The starting design is a 121-residue nanobody with no settled position on its target, cytochrome-b5 reductase from Mesocestoides corti: the modelling cannot say with confidence where it sits. All structures here are computer-generated, and the binding effects are predicted from them rather than measured.

The target, which may be one domain of the enzyme, reads: MVCGGTGLTPMYQLLKHILKSSSDKTKISLVFANQTESDILMRDELEQLRDQNQSQFRIWYTVANPPQNWNYSVGYVDQKMLEEHCYPAGENTVNLLCGPPMMIQNACVPSLTALGHKRESILIF

The starting nanobody reads: QVQLQESGGGLVQAGGSLRLSCAASGTIRSIKFRGWYRQAPGKEREFVAAIIRRTRIYYADSVKGRFTISRDNAKNTVYLQMNSLKPEDTAVYYCAVVASVSGSDYNIAYWGQGTQVTVSS

Predicted complex (target, then binder):
Amino acid sequence: MVCGGTGLTPMYQLLKHILKSSSDKTKISLVFANQTESDILMRDELEQLRDQNQSQFRIWYTVANPPQNWNYSVGYVDQKMLEEHCYPAGENTVNLLCGPPMMIQNACVPSLTALGHKRESILIF
Amino acid sequence: QVQLQESGGGLVQAGGSLRLSCAASGTIRSIKFRGWYRQAPGKEREFVAAIIRRTRIYYADSVKGRFTISRDNAKNTVYLQMNSLKPEDTAVYYCAVVASVSGSDYNIAYWGQGTQVTVSS
């Protein structure tokens, strides 16, 4: 999953229900882009889900304007960030994208394509 | 160019049933996600049910056992059967479909305009 800003809301609900299903072993990696640390929507809820589901769910943040002592990425989503934090291309990998059109069209889709992801595996919300 | 036409909403008494339909029209090649969301006044839009890819079905806890999502691939239509309705189910229900169209390889989300469901006590 790659989300920007308020694009998290529809993805959060789906994410929560996938993780609650004991029969669903789907692993989820979220890359969440925002302007600042304070703009990260539902951060406490997201991190609680991560802590309760460490085998299935991980989170990476990127912000344009980081605070002091920031331990995640800075700037726009790019290919290196997606290579490190998204799952590899494969028939069992699906990419859910939700956020600003510029992020999706100019960063996410080109980067995922360069990493070998097929267009049919890319779902743009 | 995909258009979603929702129908089946209305006023119903608590304990009653409604069946929502969402017909997708246009130059559709494939549908990878079919879902229902709802939004009550003053609340955020919330997930209700979804069919992901071919067979993965998910329900929100608040509707599990009462609502059933289904589809008719020949008609490109997704349904939501709502039984044992409660006043808490009152909301505008939105259909969401992620689909590819002729001339494009990408799967893009389309949202319906919403249908009002009102459950009186």
């Amino acid at each position: 999953m790659v989300c920007g800003g308020t694009g998290l809301t529809p993805m959060y609900q789906l994410l929560k229900h996938i993780l609650k299903s004991s029969s669903d072993k789907t692993k989820i990696s979220l890359v969440f882009a925002n302007q600042t640390e304070s703009d990260i929507l539902m951060r406490d809820e997201l991190e609680q889900l991560r802590d309760q589901n460490q085998s299935q769910f991980r989170i990476w943040y990127t912000v344009a304007n980081p605070p002091q002592n920031w331990n995640y990425s800075v700037g726009y989503v790019d290919q290196k960030m997606l290579e490190e934090h998204c799952y590899p291309a494969g028939e069992n990998t699906v990419n859910l994208l939700c956020g600003p059109p510029m992020m999706i069209q100019n960063a996410c889709v080109p980067s995922l394509t360069a990493l070998g992801h097929k267009r049919e595996s890319i779902l743009i919300f | 160019q995909v258009q979603l036409q929702e129908s089946g909403g209305g006023l119903v008494q608590a304990g009653g049933s409604l069946r929502l339909s969402c017909a997708a029209s246009g130059t559709i090649r494939s549908i990878k996600f079919r879902g229902w969301y709802r939004q009550a006044p003053g609340k955020e839009r919330e997930f209700v049910a979804a069919i992901i890819r071919r067979t993965r079905i998910y329900y929100a806890d608040s509707v599990k056992g009462r609502f059933t999502i289904s589809r008719d691939n020949a008609k490109n239509t997704v349904y939501l059967q709502m039984n044992s309705l409660k006043p808490e189910d009152t909301a505008v229900y939105y259909c969401a479909v992620v689909a590819s169209v002729s001339g494009s390889d990408y799967n893009i989300a389309y949202w319906g305009q919403g249908t009002q469901v009102t459950v009186s006590s």

Numbering runs sequentially along each chain, not by an antibody scheme. Each mutant is built on, and compared with, the best design so far, called the incumbent. Residues belong to the nanobody unless assigned to the target.

How is binding affected by I52->L and R53->L in CDR2, together with D105->L and A109->F in CDR3? Very positively, the prediction says, and this mutant becomes the incumbent. A definite pose appears. F109 rests against target G7, P10 and F125, while its backbone hydrogen-bonds to that of target I124, a strand residue. L105 leans on target R119, L52 grazes target I18 and L123, and L53 grazes target V94 and E120. An aromatic ring suits a patch of glycine, proline and phenylalanine, but the four replacements arrive together and share the credit.

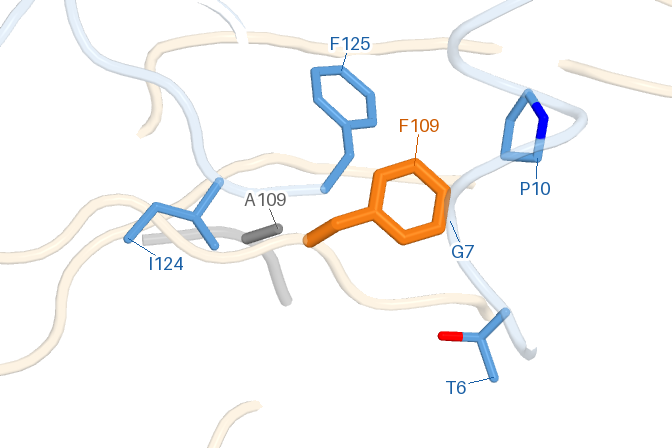
A109->F beside target T6, G7, P10, I124 and F125, with the old side chain in gray, the new one in orange and target residues in blue. Each close-up shows one of several predicted models, with close polar atoms joined by dashes; some don't hold up in repeat predictions, and the text doesn't count them.

Does a mutant with L105->D and F109->A retain, exceed or fall short of the incumbent's binding? It is predicted to fall far short. D105 forms a salt bridge with target R119, and A109 keeps the backbone bond to target I124 and the contact with target F125. But a methyl group cannot fill a ring's space, and position 109 loses target G7 and P10. The salt bridge apparently cannot offset what these two reversions cost.

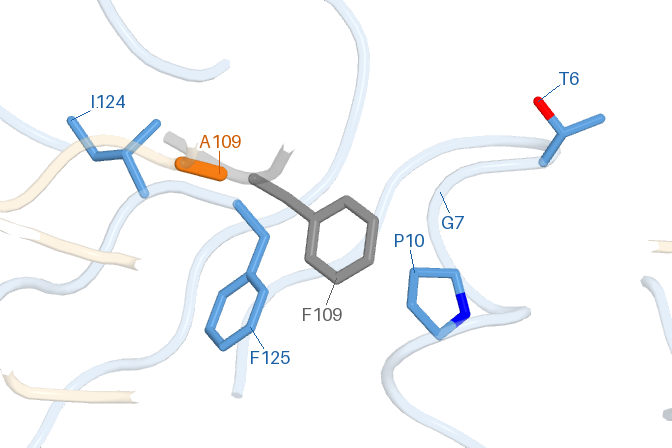
F109->A beside target G7, P10, I124 and F125.

What do L53->F and F109->L mean for target engagement? Much weaker engagement is expected. F53 settles against target V94. L109, like alanine, holds on to target I124 and F125 but loses target G7 and P10. Elsewhere, hydrogen bonds from R56 to target N92 and from W111 to the backbone of target T6 disappear. This suggests that position 109 needs a ring's reach as well as hydrophobicity, though F53 may share the blame.

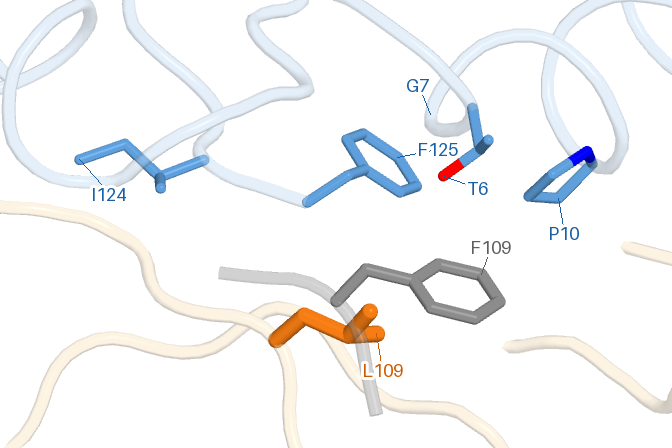
F109->L beside target G7, P10, I124 and F125.

How does binding respond to A50->E in CDR2 and N107->W in CDR3? Very negatively in the model, which can no longer place the nanobody reliably. A50 lies in light contact with target L14, an unwelcoming neighbour for a carboxylate. N107 hydrogen-bonds to the backbone of target R119 and I122, rests on target L123 and pairs its own backbone with target I124. Tryptophan is much bulkier and cannot reproduce the bonding of that small amide, so either replacement could be responsible.

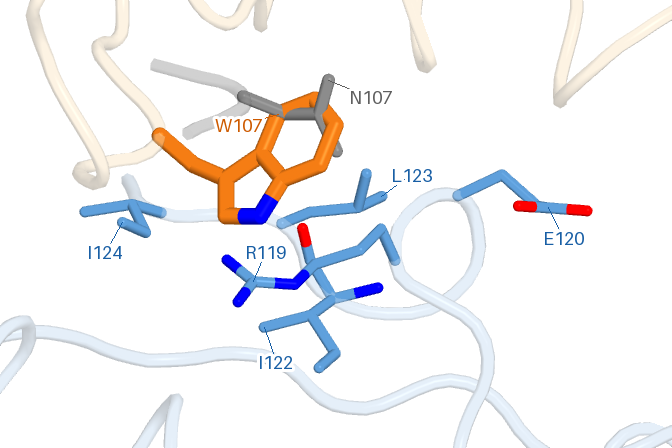
N107->W laid onto the earlier design's pose, with target R119, I122, L123 and I124.

Does the combination of L105->R and N107->P match, beat or trail the incumbent? Its computed binding trails by a long way. R105 finds no lasting partner where leucine touched target R119, plausibly because the two arginines repel, and R29 now sits near that same positive charge. P107 only brushes target R119 and I124. Proline has neither a side-chain amide nor a backbone NH, and the asparagine's hydrogen bonds are gone.

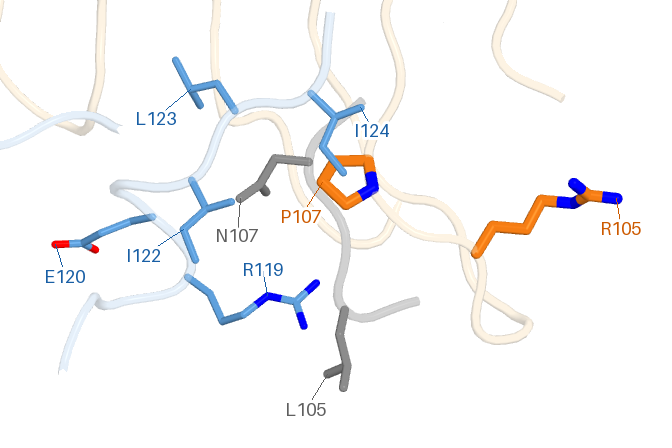
N107->P and L105->R beside target R119, E120, I122, L123 and I124.

What is the consequence of K32->S in CDR1? Stronger engagement is predicted, and this mutant becomes the incumbent. The lysine lay against target E120, whereas serine hydrogen-bonds to that residue's backbone and nestles against target L123. Y37 gains contact with target Q13 and L53 with target E120, though N107 gives up target L123. Lysine beside glutamate looks attractive on paper, but a short hydroxyl that reaches the backbone seems to fit better.

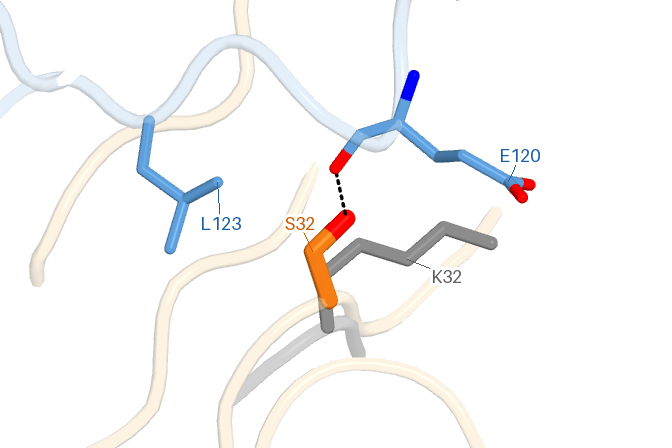
K32->S beside target E120 and L123.

How is binding affected by R29->D in CDR1 and L53->N? The predicted effect is strongly negative, and no dependable pose remains. R29 sits near target R119, so reversing its charge might have been expected to help, and the contacts do not explain why the pair fares so badly. Perhaps the polar N53 cannot replace leucine's packing against target E120.

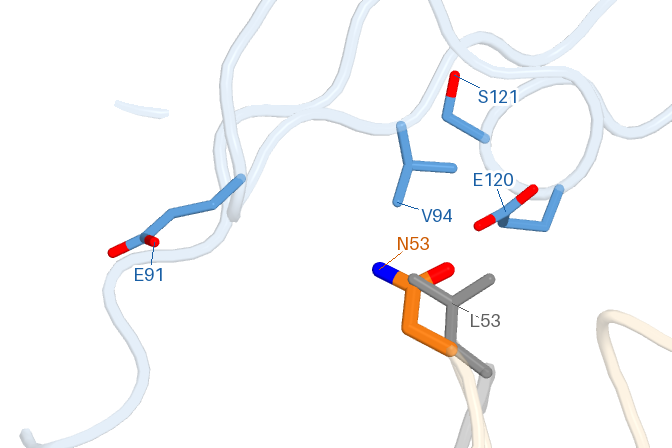
L53->N beside target E91, V94, E120 and S121.

Does a mutant with Y58->R and Y59->T in CDR2 retain, exceed or fall short of the incumbent's binding? It falls far short in the prediction, again without a trustworthy pose. In the incumbent, Y58 lies across target H17, I18 and D24 and hydrogen-bonds to that aspartate, while Y59 just skims target H17. Arginine could in principle pair with the aspartate, but it is a poor copy of the ring. Losing Y58 is the likelier cause, although it is not tested alone.

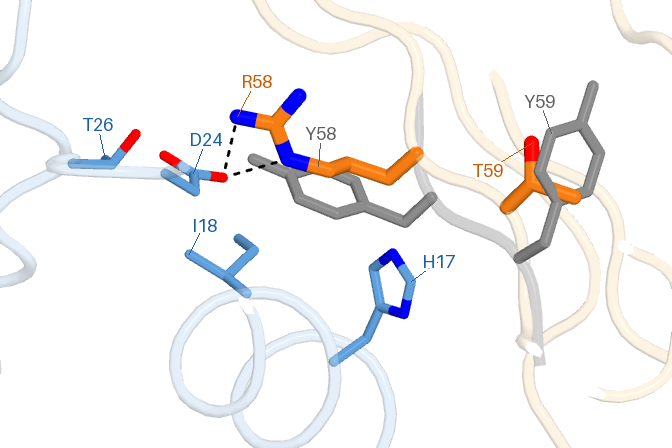
Y58->R and Y59->T beside target H17, I18, D24 and T26.

What should we expect from L52->I and, in CDR3, Y106->T? Much weaker modelled engagement. Position 52 makes only glancing contacts with either side chain. Y106, however, covers target Q105, V109 and I124 and hydrogen-bonds to target N106, whereas threonine hardly reaches target Q105 and I124. S32 also loses its hold on target E120 and L123, despite new contacts at L53 and R54. The smaller side chain at 106 is the more obvious suspect.

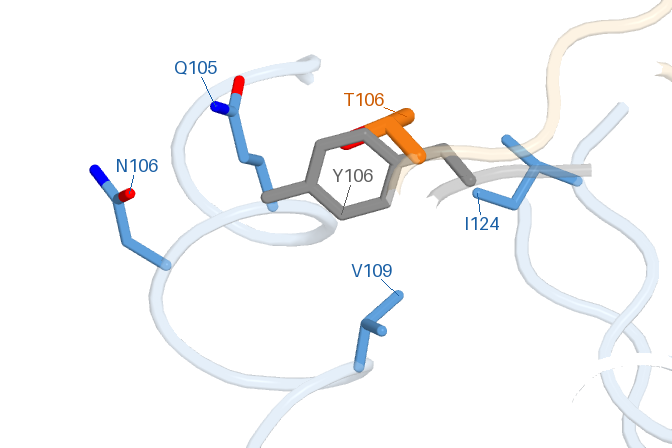
Y106->T beside target Q105, N106, V109 and I124.

How does binding respond to S32->N and Y106->K? Very negatively, by prediction. N32 still touches target E120 but lacks serine's bond to its backbone and the contact with target L123. The contacts that Y37 and L53 gained alongside serine vanish too. K106 preserves much of the tyrosine's role, missing only target V109. The damage may therefore come from position 32, from placing a charge near the hydrophobic target I124, or from both.

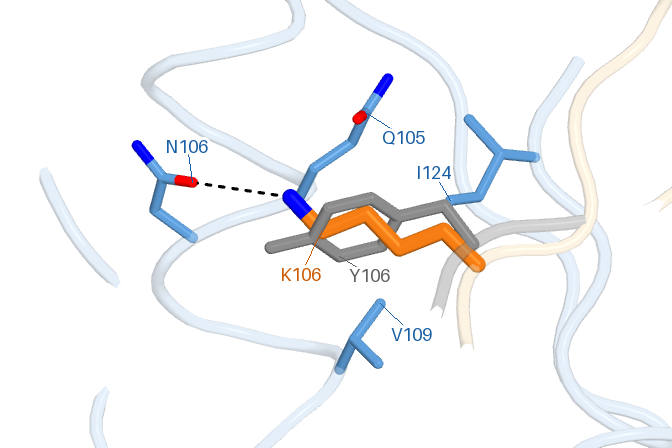
Y106->K beside target Q105, N106, V109 and I124.

Does Y106->L match, beat or trail the incumbent? It roughly matches it in computed binding, so the incumbent stays and keeps its tyrosine. Leucine still sits against target Q105 and I124, while giving up target V109 and the hydrogen bond to target N106. Because this replacement comes alone, it suggests that the bond is dispensable and that uncharged bulk against target Q105 and I124 matters more.

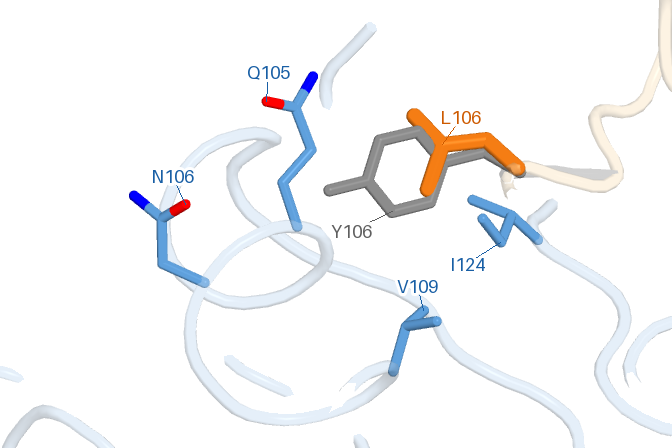
Y106->L beside target Q105, N106, V109 and I124.

What do L53->R, L105->D, Y106->E and F109->A together mean for engagement? It is predicted to be far weaker. R53 shifts from target E120 to target V94, and D105 again makes a salt bridge with target R119. E106 only grazes target Q105 and R119, A109 loses target G7 and P10, and S32 loses its hydrogen bond. No single cause can be isolated, but trading hydrophobic surface for charge looks a poor bargain here.

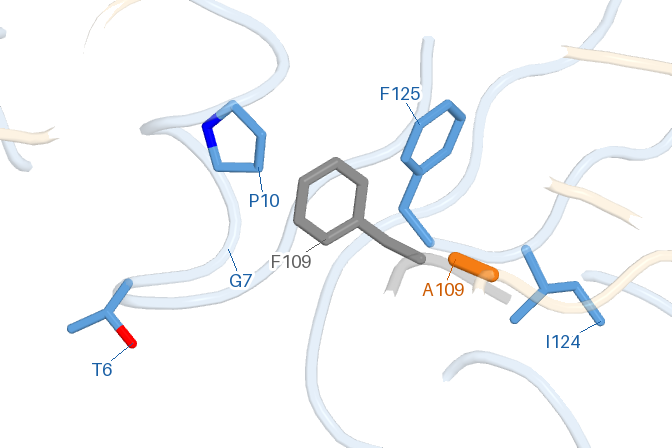
F109->A with target T6, G7, P10, I124 and F125.

How is binding affected by F33->T in CDR1? Very negatively, according to the model. Phenylalanine presses against target L14, which threonine scarcely reaches. Other contacts rearrange: F47 moves from target Q13 to target L14, and L52 and Y106 gain some packing, but V98 loses target L123 and S32 its bond to target E120. A small polar side chain probably leaves this hydrophobic spot underfilled.

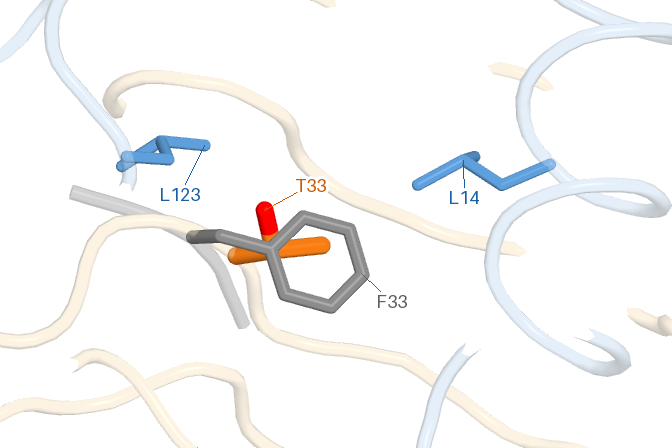
F33->T beside target L14 and L123.

Does a mutant with F33->L and, in CDR3, S102->E retain, exceed or fall short of the incumbent's binding? It is predicted to exceed it, and both replacements are carried forward. L33 keeps target L14 and adds target F125, although Y37 loses target Q13. Position 102 has no persistent target contact as either serine or glutamate. A better hydrophobic fit at 33 is the natural reading, and agrees with the threonine result, but an indirect contribution from E102 cannot be excluded.

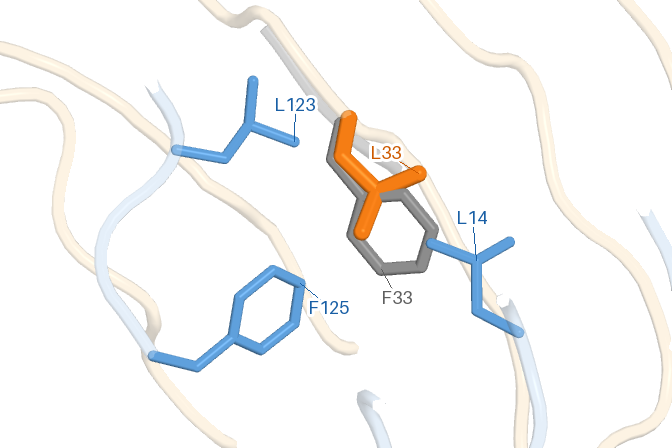
F33->L beside target L14, L123 and F125.

What is the consequence of S32->I and Y106->D? Much weaker engagement is expected, and the nanobody's position becomes uncertain. Isoleucine has no hydroxyl to offer the backbone of target E120, and aspartate puts a short, charged group where tyrosine covered target Q105, V109 and I124. Either could account for the loss.

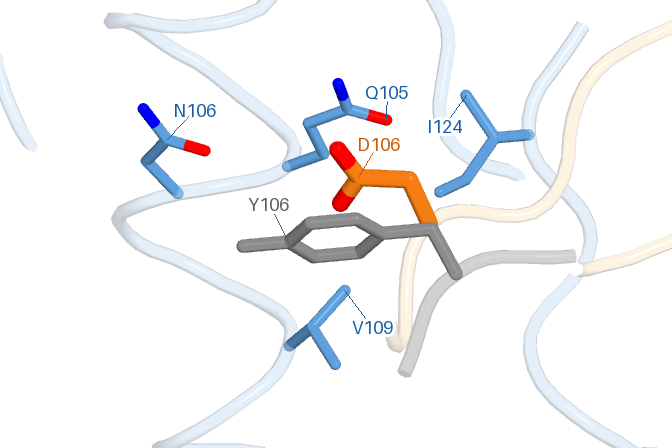
Y106->D laid onto the earlier design's pose, with target Q105, N106, V109 and I124.

The best design overall carries K32->S, F33->L, I52->L, R53->L, S102->E, D105->L and A109->F. It has a confidently modelled interface and far better predicted binding than the start.

Its sequence reads: QVQLQESGGGLVQAGGSLRLSCAASGTIRSISLRGWYRQAPGKEREFVAAILLRTRIYYADSVKGRFTISRDNAKNTVYLQMNSLKPEDTAVYYCAVVASVEGSLYNIFYWGQGTQVTVSS

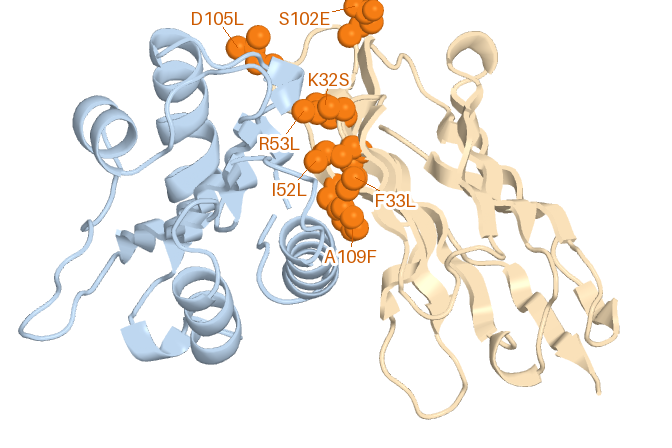
The whole final complex, with the target in pale blue, the nanobody in pale orange and side chains that differ from the start as orange spheres.

What this target wants, as far as the predictions go, is backbone pairing along its strand at I122 to I124, surrounded by hydrophobic packing. The nanobody's N107 and F109 supply the pairing, with V98 and I108 alongside. Y58 covers target H17, I18 and D24. The framework contributes too, with Y37 and W111 on target P10, F47 on target Q13, L14 and H17, and D61 in a salt bridge with target K20.

The predictions favor a small hydrogen-bond donor at 32, a sizeable hydrophobe such as leucine at 33, tyrosine or leucine at 106 and an aromatic ring at 109. They also favor keeping Y58, N107 and the leucines at 52, 53 and 105, though the evidence there, as at 109, comes from combined replacements. They argue against shrinking 33, 106 or 109, putting charge at 50 or 106, disrupting the hydrogen bonds at 107, and giving up packing for a salt bridge to target R119.